Designing a nanobody against a MoaD/ThiS family protein

The target is a MoaD/ThiS family protein from an Aerophobetes bacterium, possibly one domain of it: MPEVLVKFYAGLKEKIGKSEVAVKANNPKEAIDALKYKLGDNFSRWVLGKDGLIKDHYVFLVNEQIVNKENLNTKKLKEGDILHIFPPIAGG

The starting nanobody, numbered sequentially along its chain, is: QVQLVESGGGLVQAGGSLRLSCAASGFTFNILMMRWYRQAPGKEREWVAAIFVPYGVTYYADSVKGRFTISRDNAKNTVYLQMNSLKPEDTAVYYCNVAQLLPSGRYEDYWGQGTQVTVSA

Predicted starting complex, target first:
């Protein structure tokens, strides 16, 4: 599995207590699962809903590309990719 | 109707500067990402720079880092590309791209028609 760097932004960075974490994953869904395991409730409570799915309006980028929520399990990751996680955008 | 209008292209000597603009209009929902791409004759379109609008985070291709600066006018939905220290290999048609967040939660991309930049030796 490729190793990717996950970066957290804005208030999410402060709530997690880290700006970045390395995980091994083939796609963003697996990366999220790895973060859930590695960081536990510190990650899950801010990013995931009760259904275990990403809360509405979080934005995920792989490098410079926005990844739609339904493509998280199909977008292929490569060694050295950066997964950016942005908390919800206020307003409409 | 969504419209992206690029401007600011032209002919410039190597070492010179140009500033490209992309005015975005007709968007009824949040703009998340504004990008610049370029395509030289006989080559595939390549990404150049991007800005993630809500947080102002910028990204650059290695080939332009340190020479190009992407910026945005928040009031006008206009993105700029300041191109300094231009080289002949920067010659290309430059395209603006905008990613919009739809009410469905999906992101869709829109493209401009491009503006020509030519850098002479």
């Amino acid at each position: 599995m490729p190793e990717v760097l996950v970066k957290f932004y804005a208030g999410l960075k402060e709530k997690i207590g880290k700006s970045e974490v390395a995980v091994k994953a083939n796609n963003p869904k697996e990366a999220i699962d790895a973060l859930k395991y590695k960081l536990g409730d510190n990650f899950s409570r801010w990013v995931l809903g009760k259904d275990g799915l990403i809360k509405d309006h979080y934005v995920f980028l792989v490098n410079e590309q926005i990844v739609n929520k339904e493509n998280l399990n199909t977008k292929k990751l490569k060694e050295g990719d950066i997964l950016h996680i942005f908390p919800p955008i206020a307003g409409g | 109707q969504v419209q992206l209008v690029e401007s600011g292209g032209g002919l410039v000597q190597a070492g010179g500067s140009l500033r490209l603009s992309c005015a975005a209009s007709g968007f009824t929902f949040n703009i998340l990402m504004m990008r610049w791409y370029r395509q030289a004759p006989g080559k595939e379109r390549e990404w150049v720079a991007a800005i993630f609008v809500p947080y102002g985070v910028t990204y650059y291709a290695d080939s332009v880092k340190g020479r190009f600066t992407i910026s945005r006018d928040n009031a006008k939905n206009t993105v700029y590309l300041q191109m300094n220290s231009l080289k002949p290999e920067d010659t290309a048609v430059y395209y603006c791209n905008v990613a919009q967040l739809l009410p469905s939660g999906r992101y869709e991309d829109y493209w401009g028609q491009g503006t020509q930049v030519t850098v002479s030796a």

All structures and outcomes here are computed by a model and have not been checked by experiment.

With A99V in place in CDR3, predicted binding falls. The binder's alanine only grazes target I66, and with valine the model cannot place the nanobody reliably. The branched side chain may be too bulky here. The starting design remains the parent, the best design so far and the base for the next variant.

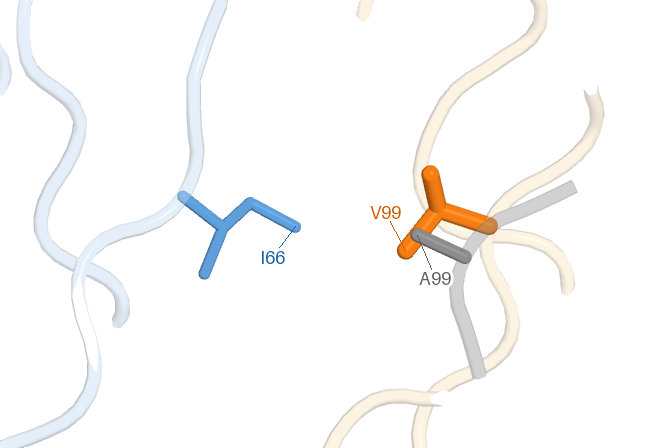
A99V beside target I66, with the old side chain gray, the new one orange and target residues blue. Throughout, dashed lines are the polar contacts of just the one model drawn; the text goes by what most predictions agree on, which may be fewer bonds.

For Y107M, also in CDR3, the affinity prediction is a decline from the parent. The tyrosine lies against target V59, I66 and N68, and its backbone hydrogen-bonds to N68. Methionine leaves the binding arrangement uncertain, so no particular lost contact can be blamed. The parent stays.

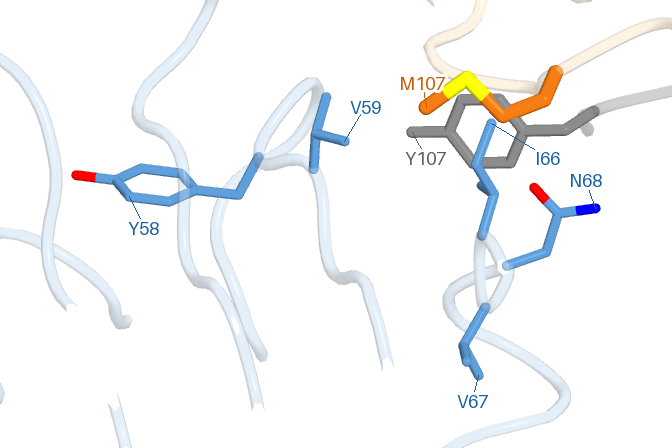
Y107M with target V59, I66 and N68.

The CDR2 edit Y59L has a favorable predicted effect on binding. Tyrosine touches target L61 and H84, whereas leucine touches only H84. Elsewhere, binder L32 gains contact with target V59, and binder Y107 loses its backbone hydrogen bond to N68. A smaller nonpolar residue may let the nanobody settle better against these strands, though the contacts alone do not explain the gain. This variant becomes the parent.

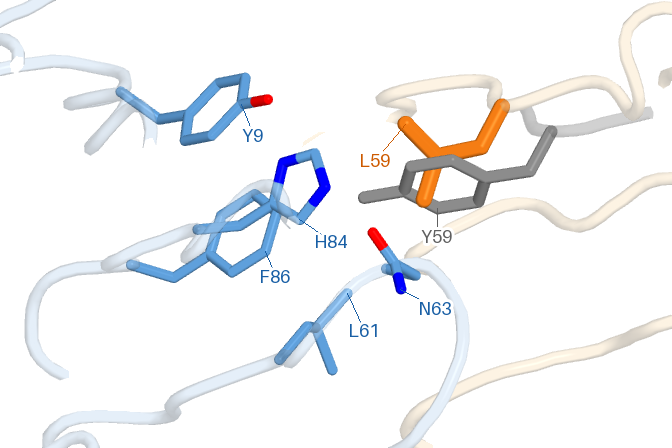
Y59L with target L61 and H84.

Per the model, binding after Y55F and L59D together, both in CDR2, moves sharply downward. Binder Y55 rests against target A10, F86 and P87 and hydrogen-bonds to the backbone of P87 and P88. Phenylalanine, lacking the hydroxyl, keeps only the A10 and F86 contacts. Aspartate at 59 gives up target H84, and the nanobody shifts position. Either the lost hydrogen bonds or the new charge could be costly, and this variant cannot separate them. Neither edit is kept.

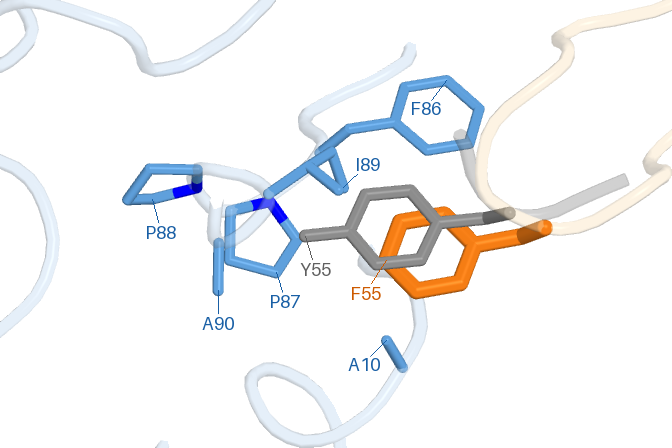
Y55F with target A10, F86, P87 and P88.

Given V57H in CDR2, the model expects diminished binding. Histidine touches target Y9 and F86 just as valine does, and binder Y107 gains contact with target V59. Nothing in these contacts accounts for the decline, but a polar ring may suit the two aromatic residues less well than a compact hydrocarbon. Valine stays.

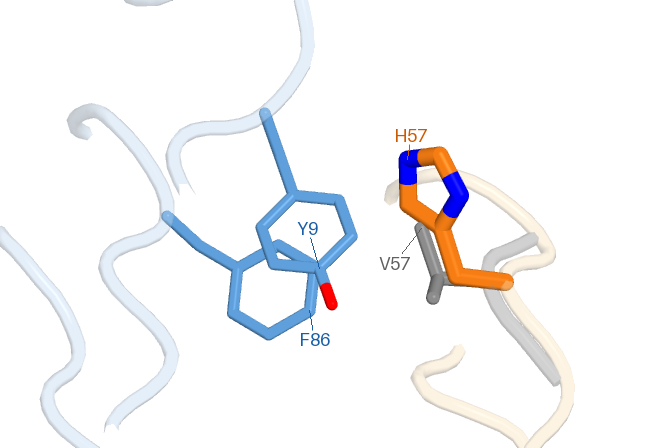
V57H with target Y9 and F86.

With L59M in place, predicted binding stays about level. Methionine keeps leucine's contact with target H84 and also reaches L61, while binder M33 picks up target E64. Touching more residues does not necessarily improve a design, and the parent keeps leucine.

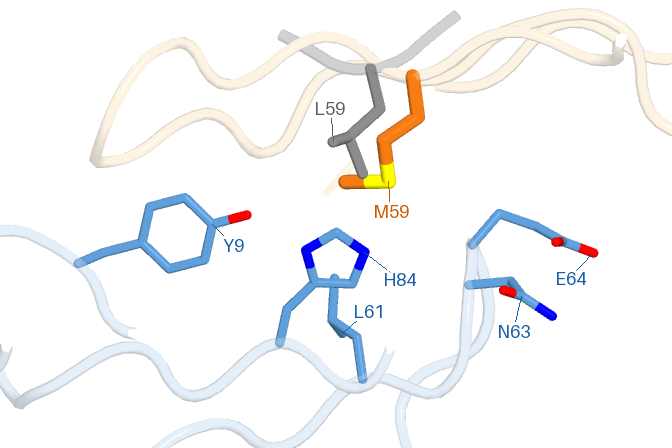
L59M with target L61, E64 and H84.

For R35Y in CDR1 combined with Y55D, predicted affinity declines. At binder position 35, tyrosine preserves arginine's hydrogen bond to the backbone of target E64. At 55, aspartate loses the ring's packing and both hydrogen bonds, and merely brushes target Y9, A10 and F86. New contacts, from binder L101 to target H57 and from the Y107 backbone to target N68, do not compensate. Position 55 is the likelier cause, though the edits are not separated, and both are dropped.

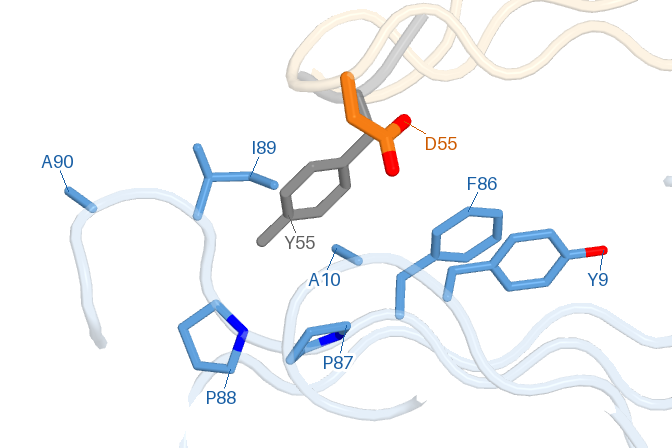
Y55D with target Y9, A10, F86, P87 and P88.

The pairing of P54A in CDR2 with R106K in CDR3 is predicted to be unfavorable for binding. Alanine retains proline's contact with target I89. Lysine, although still positive, loses arginine's salt bridge to target E70 and only skims N68 and E70. The missing salt bridge may matter, as may a looser CDR2 without its proline. The parent is unchanged.

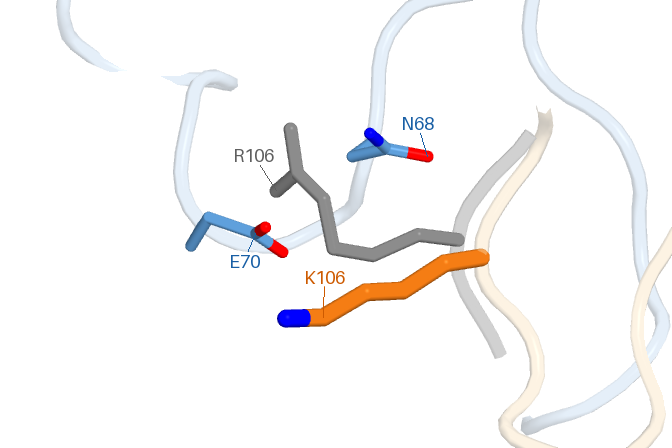
R106K with target N68 and E70.

Per the model, binding after Y107T moves neither up nor down to any clear degree. In this parent the tyrosine contacts target I66 and N68. Threonine keeps only I66, and binder L32 loses target V59. The aromatic ring therefore seems dispensable when a short, branched side chain covers I66, but the edit is not adopted.

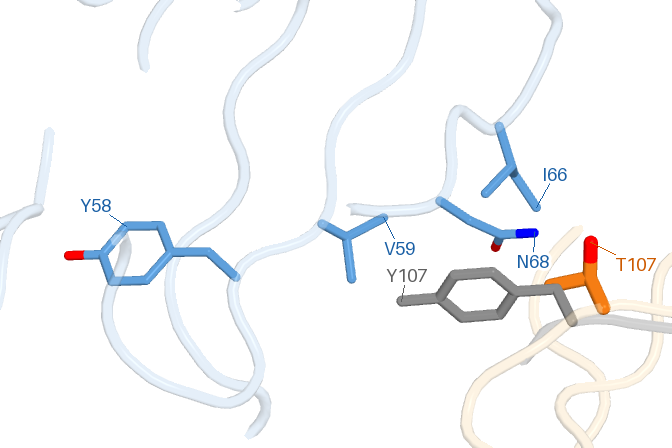
Y107T with target V59, I66 and N68.

Given F29S in CDR1, the model expects essentially unaltered binding. Neither side chain makes lasting contact with the target, which probably explains why so large a chemical change matters so little. Phenylalanine stays.

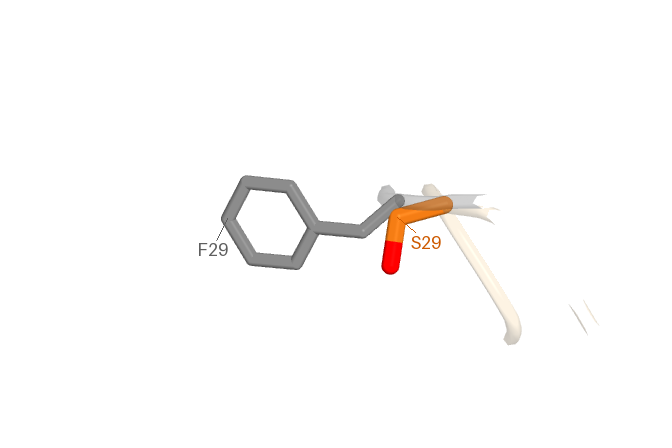
F29S, with no target residue near enough to be drawn.

With L59I in place, predicted binding holds roughly steady. Isoleucine trades leucine's contact with target H84 for one with E64, which binder M33 now touches too. Leucine, methionine and isoleucine all serve here, suggesting that moderate size and nonpolar character count for more than a particular partner. Leucine is retained.

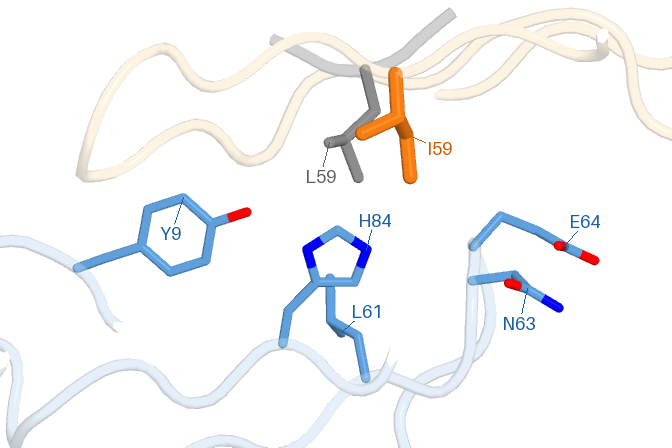
L59I with target E64 and H84.

For Y55A, the affinity prediction is a decline from the parent. Alanine is too short to maintain any contact, so the packing against target A10, F86 and P87 disappears along with the hydrogen bonds to the P87 and P88 backbone. As a single edit, this shows that the tyrosine side chain itself contributes in the model. It stays.

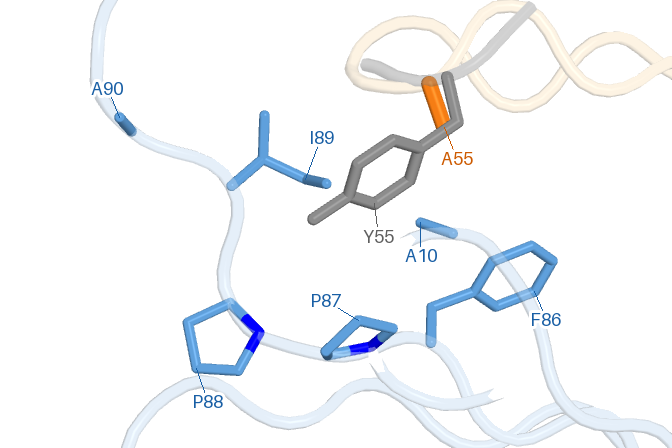
Y55A with target A10, F86, P87 and P88.

The edit Y55R has an unfavorable predicted effect on binding. Arginine is long and can donate hydrogen bonds, yet it replaces neither of tyrosine's and only grazes target A10, P87 and P88. This site appears to want a flat ring against its nonpolar residues, with a hydroxyl held toward the backbone. The parent keeps tyrosine.

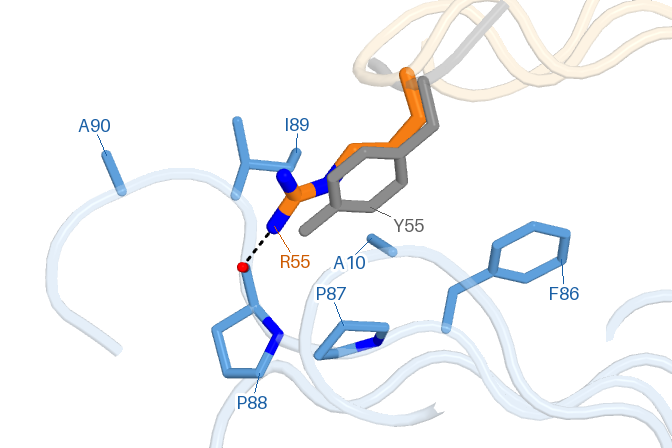
Y55R with target A10, F86, P87 and P88.

Per the model, binding after F52Y in CDR2 moves upward. Both rings lie against target V59 and F86, and binder R35 gains packing against target E64. The added hydroxyl makes no identified hydrogen bond, so the benefit may come from a subtle adjustment of fit. This variant becomes the parent.

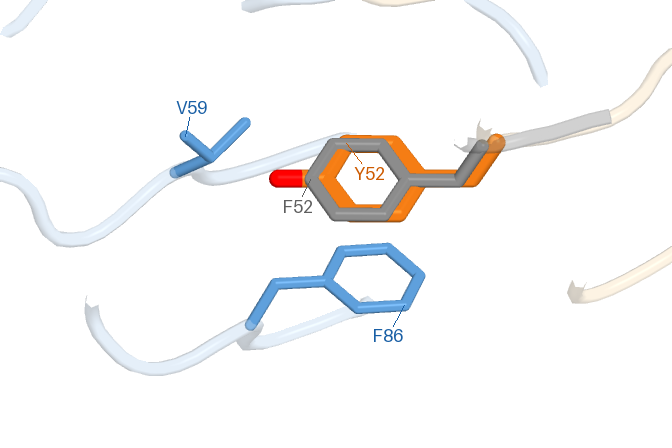
F52Y with target V59 and F86.

Given M33Y in CDR1, the model expects binding much like the parent's. Tyrosine keeps methionine's contacts with target L61 and I66, and adds both packing and a backbone hydrogen bond at E64. Meanwhile, binder L32 loses target I66 and binder R35 loses its packing against E64. The large ring seems to gain at its neighbors' expense, and it is not kept.

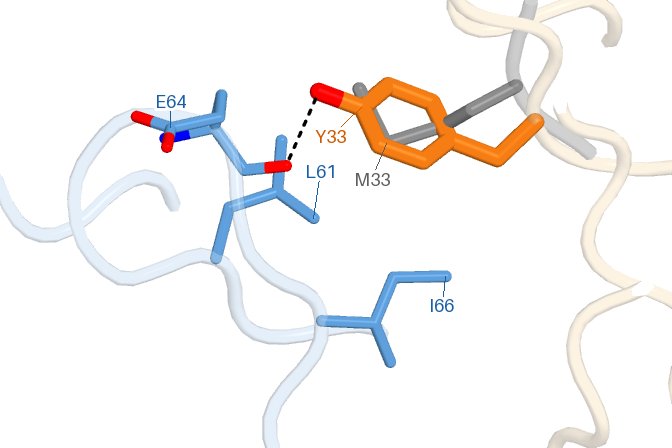
M33Y with target L61, E64 and I66.

With M33L in place, predicted binding rises. Leucine touches the same target residues as methionine, L61 and I66, so the contacts do not explain the improvement. Plausibly, a less flexible hydrocarbon fits this nonpolar patch at lower entropic cost, without crowding its neighbors as tyrosine may. This variant becomes the parent.

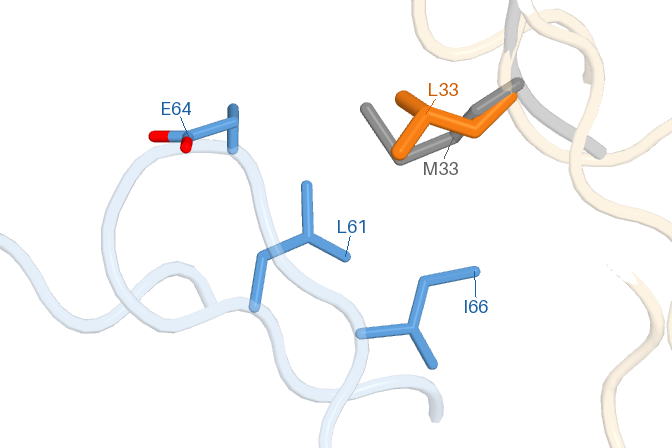
M33L with target L61, E64 and I66.

For N30G in CDR1 together with Y107V, predicted affinity improves over the parent. Binder position 30 makes no lasting target contact before or after. At 107, valine keeps target I66 and gives up N68, which now accepts or donates a hydrogen bond with the backbone of binder G105. Valine resembles the tolerated threonine but is fully nonpolar, which may suit I66. Glycine could also help by changing the shape of CDR1, so neither edit gets the credit alone. Both are kept.

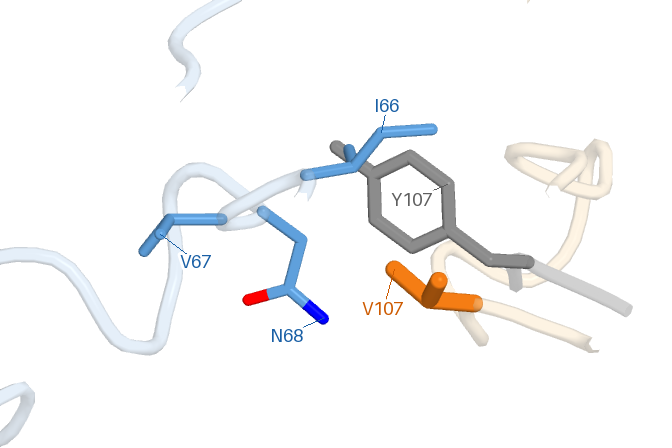
Y107V with target I66, V67 and N68.

This last variant is the best overall. It carries N30G, M33L, F52Y, Y59L and Y107V, and is predicted to bind far better than the starting design, with a confidently modelled interface.

Its sequence is: QVQLVESGGGLVQAGGSLRLSCAASGFTFGILLMRWYRQAPGKEREWVAAIYVPYGVTLYADSVKGRFTISRDNAKNTVYLQMNSLKPEDTAVYYCNVAQLLPSGRVEDYWGQGTQVTVSA

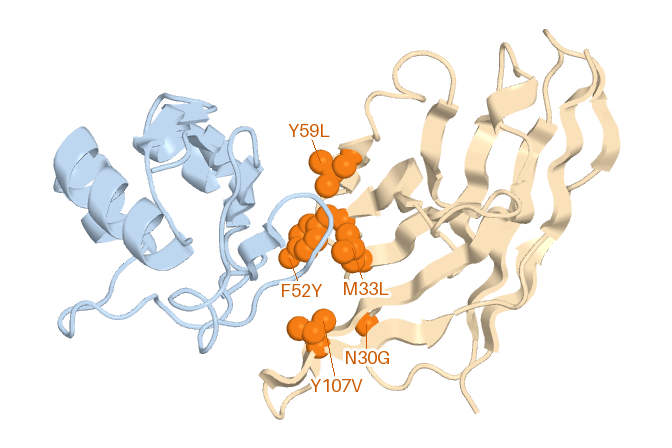
The final complex, with the target pale blue, the binder pale orange and the side chains that differ from the start as orange spheres.

The predictions favor a binder that covers the target's nonpolar strand surface and forms hydrogen bonds with the loops around it. In CDR2, they favor tyrosine at 55, packing on target A10, F86, P87 and I89 and bonding to the P87 and P88 backbone, and tyrosine at 52 over target V59, L61 and F86. Beside these, binder V57 meets target Y9 and F86, binder P54 meets target I89, and position 59 suits a medium-sized nonpolar residue near target H84.

Around target L61 and I66, compact hydrocarbons are favored: leucine at binder position 33, with L32 and V107 also covering I66. At the edge of this patch, binder R35 and framework W47 engage target E64, framework Y37 hydrogen-bonds to target Q65, and the binder's G105 backbone bonds to target N68.

The predictions argue against alanine or arginine at binder position 55, histidine at 57, valine at 99 and methionine at 107. They also disfavor Y55F with L59D, R35Y with Y55D, and P54A with R106K, although each is tested only as a pair.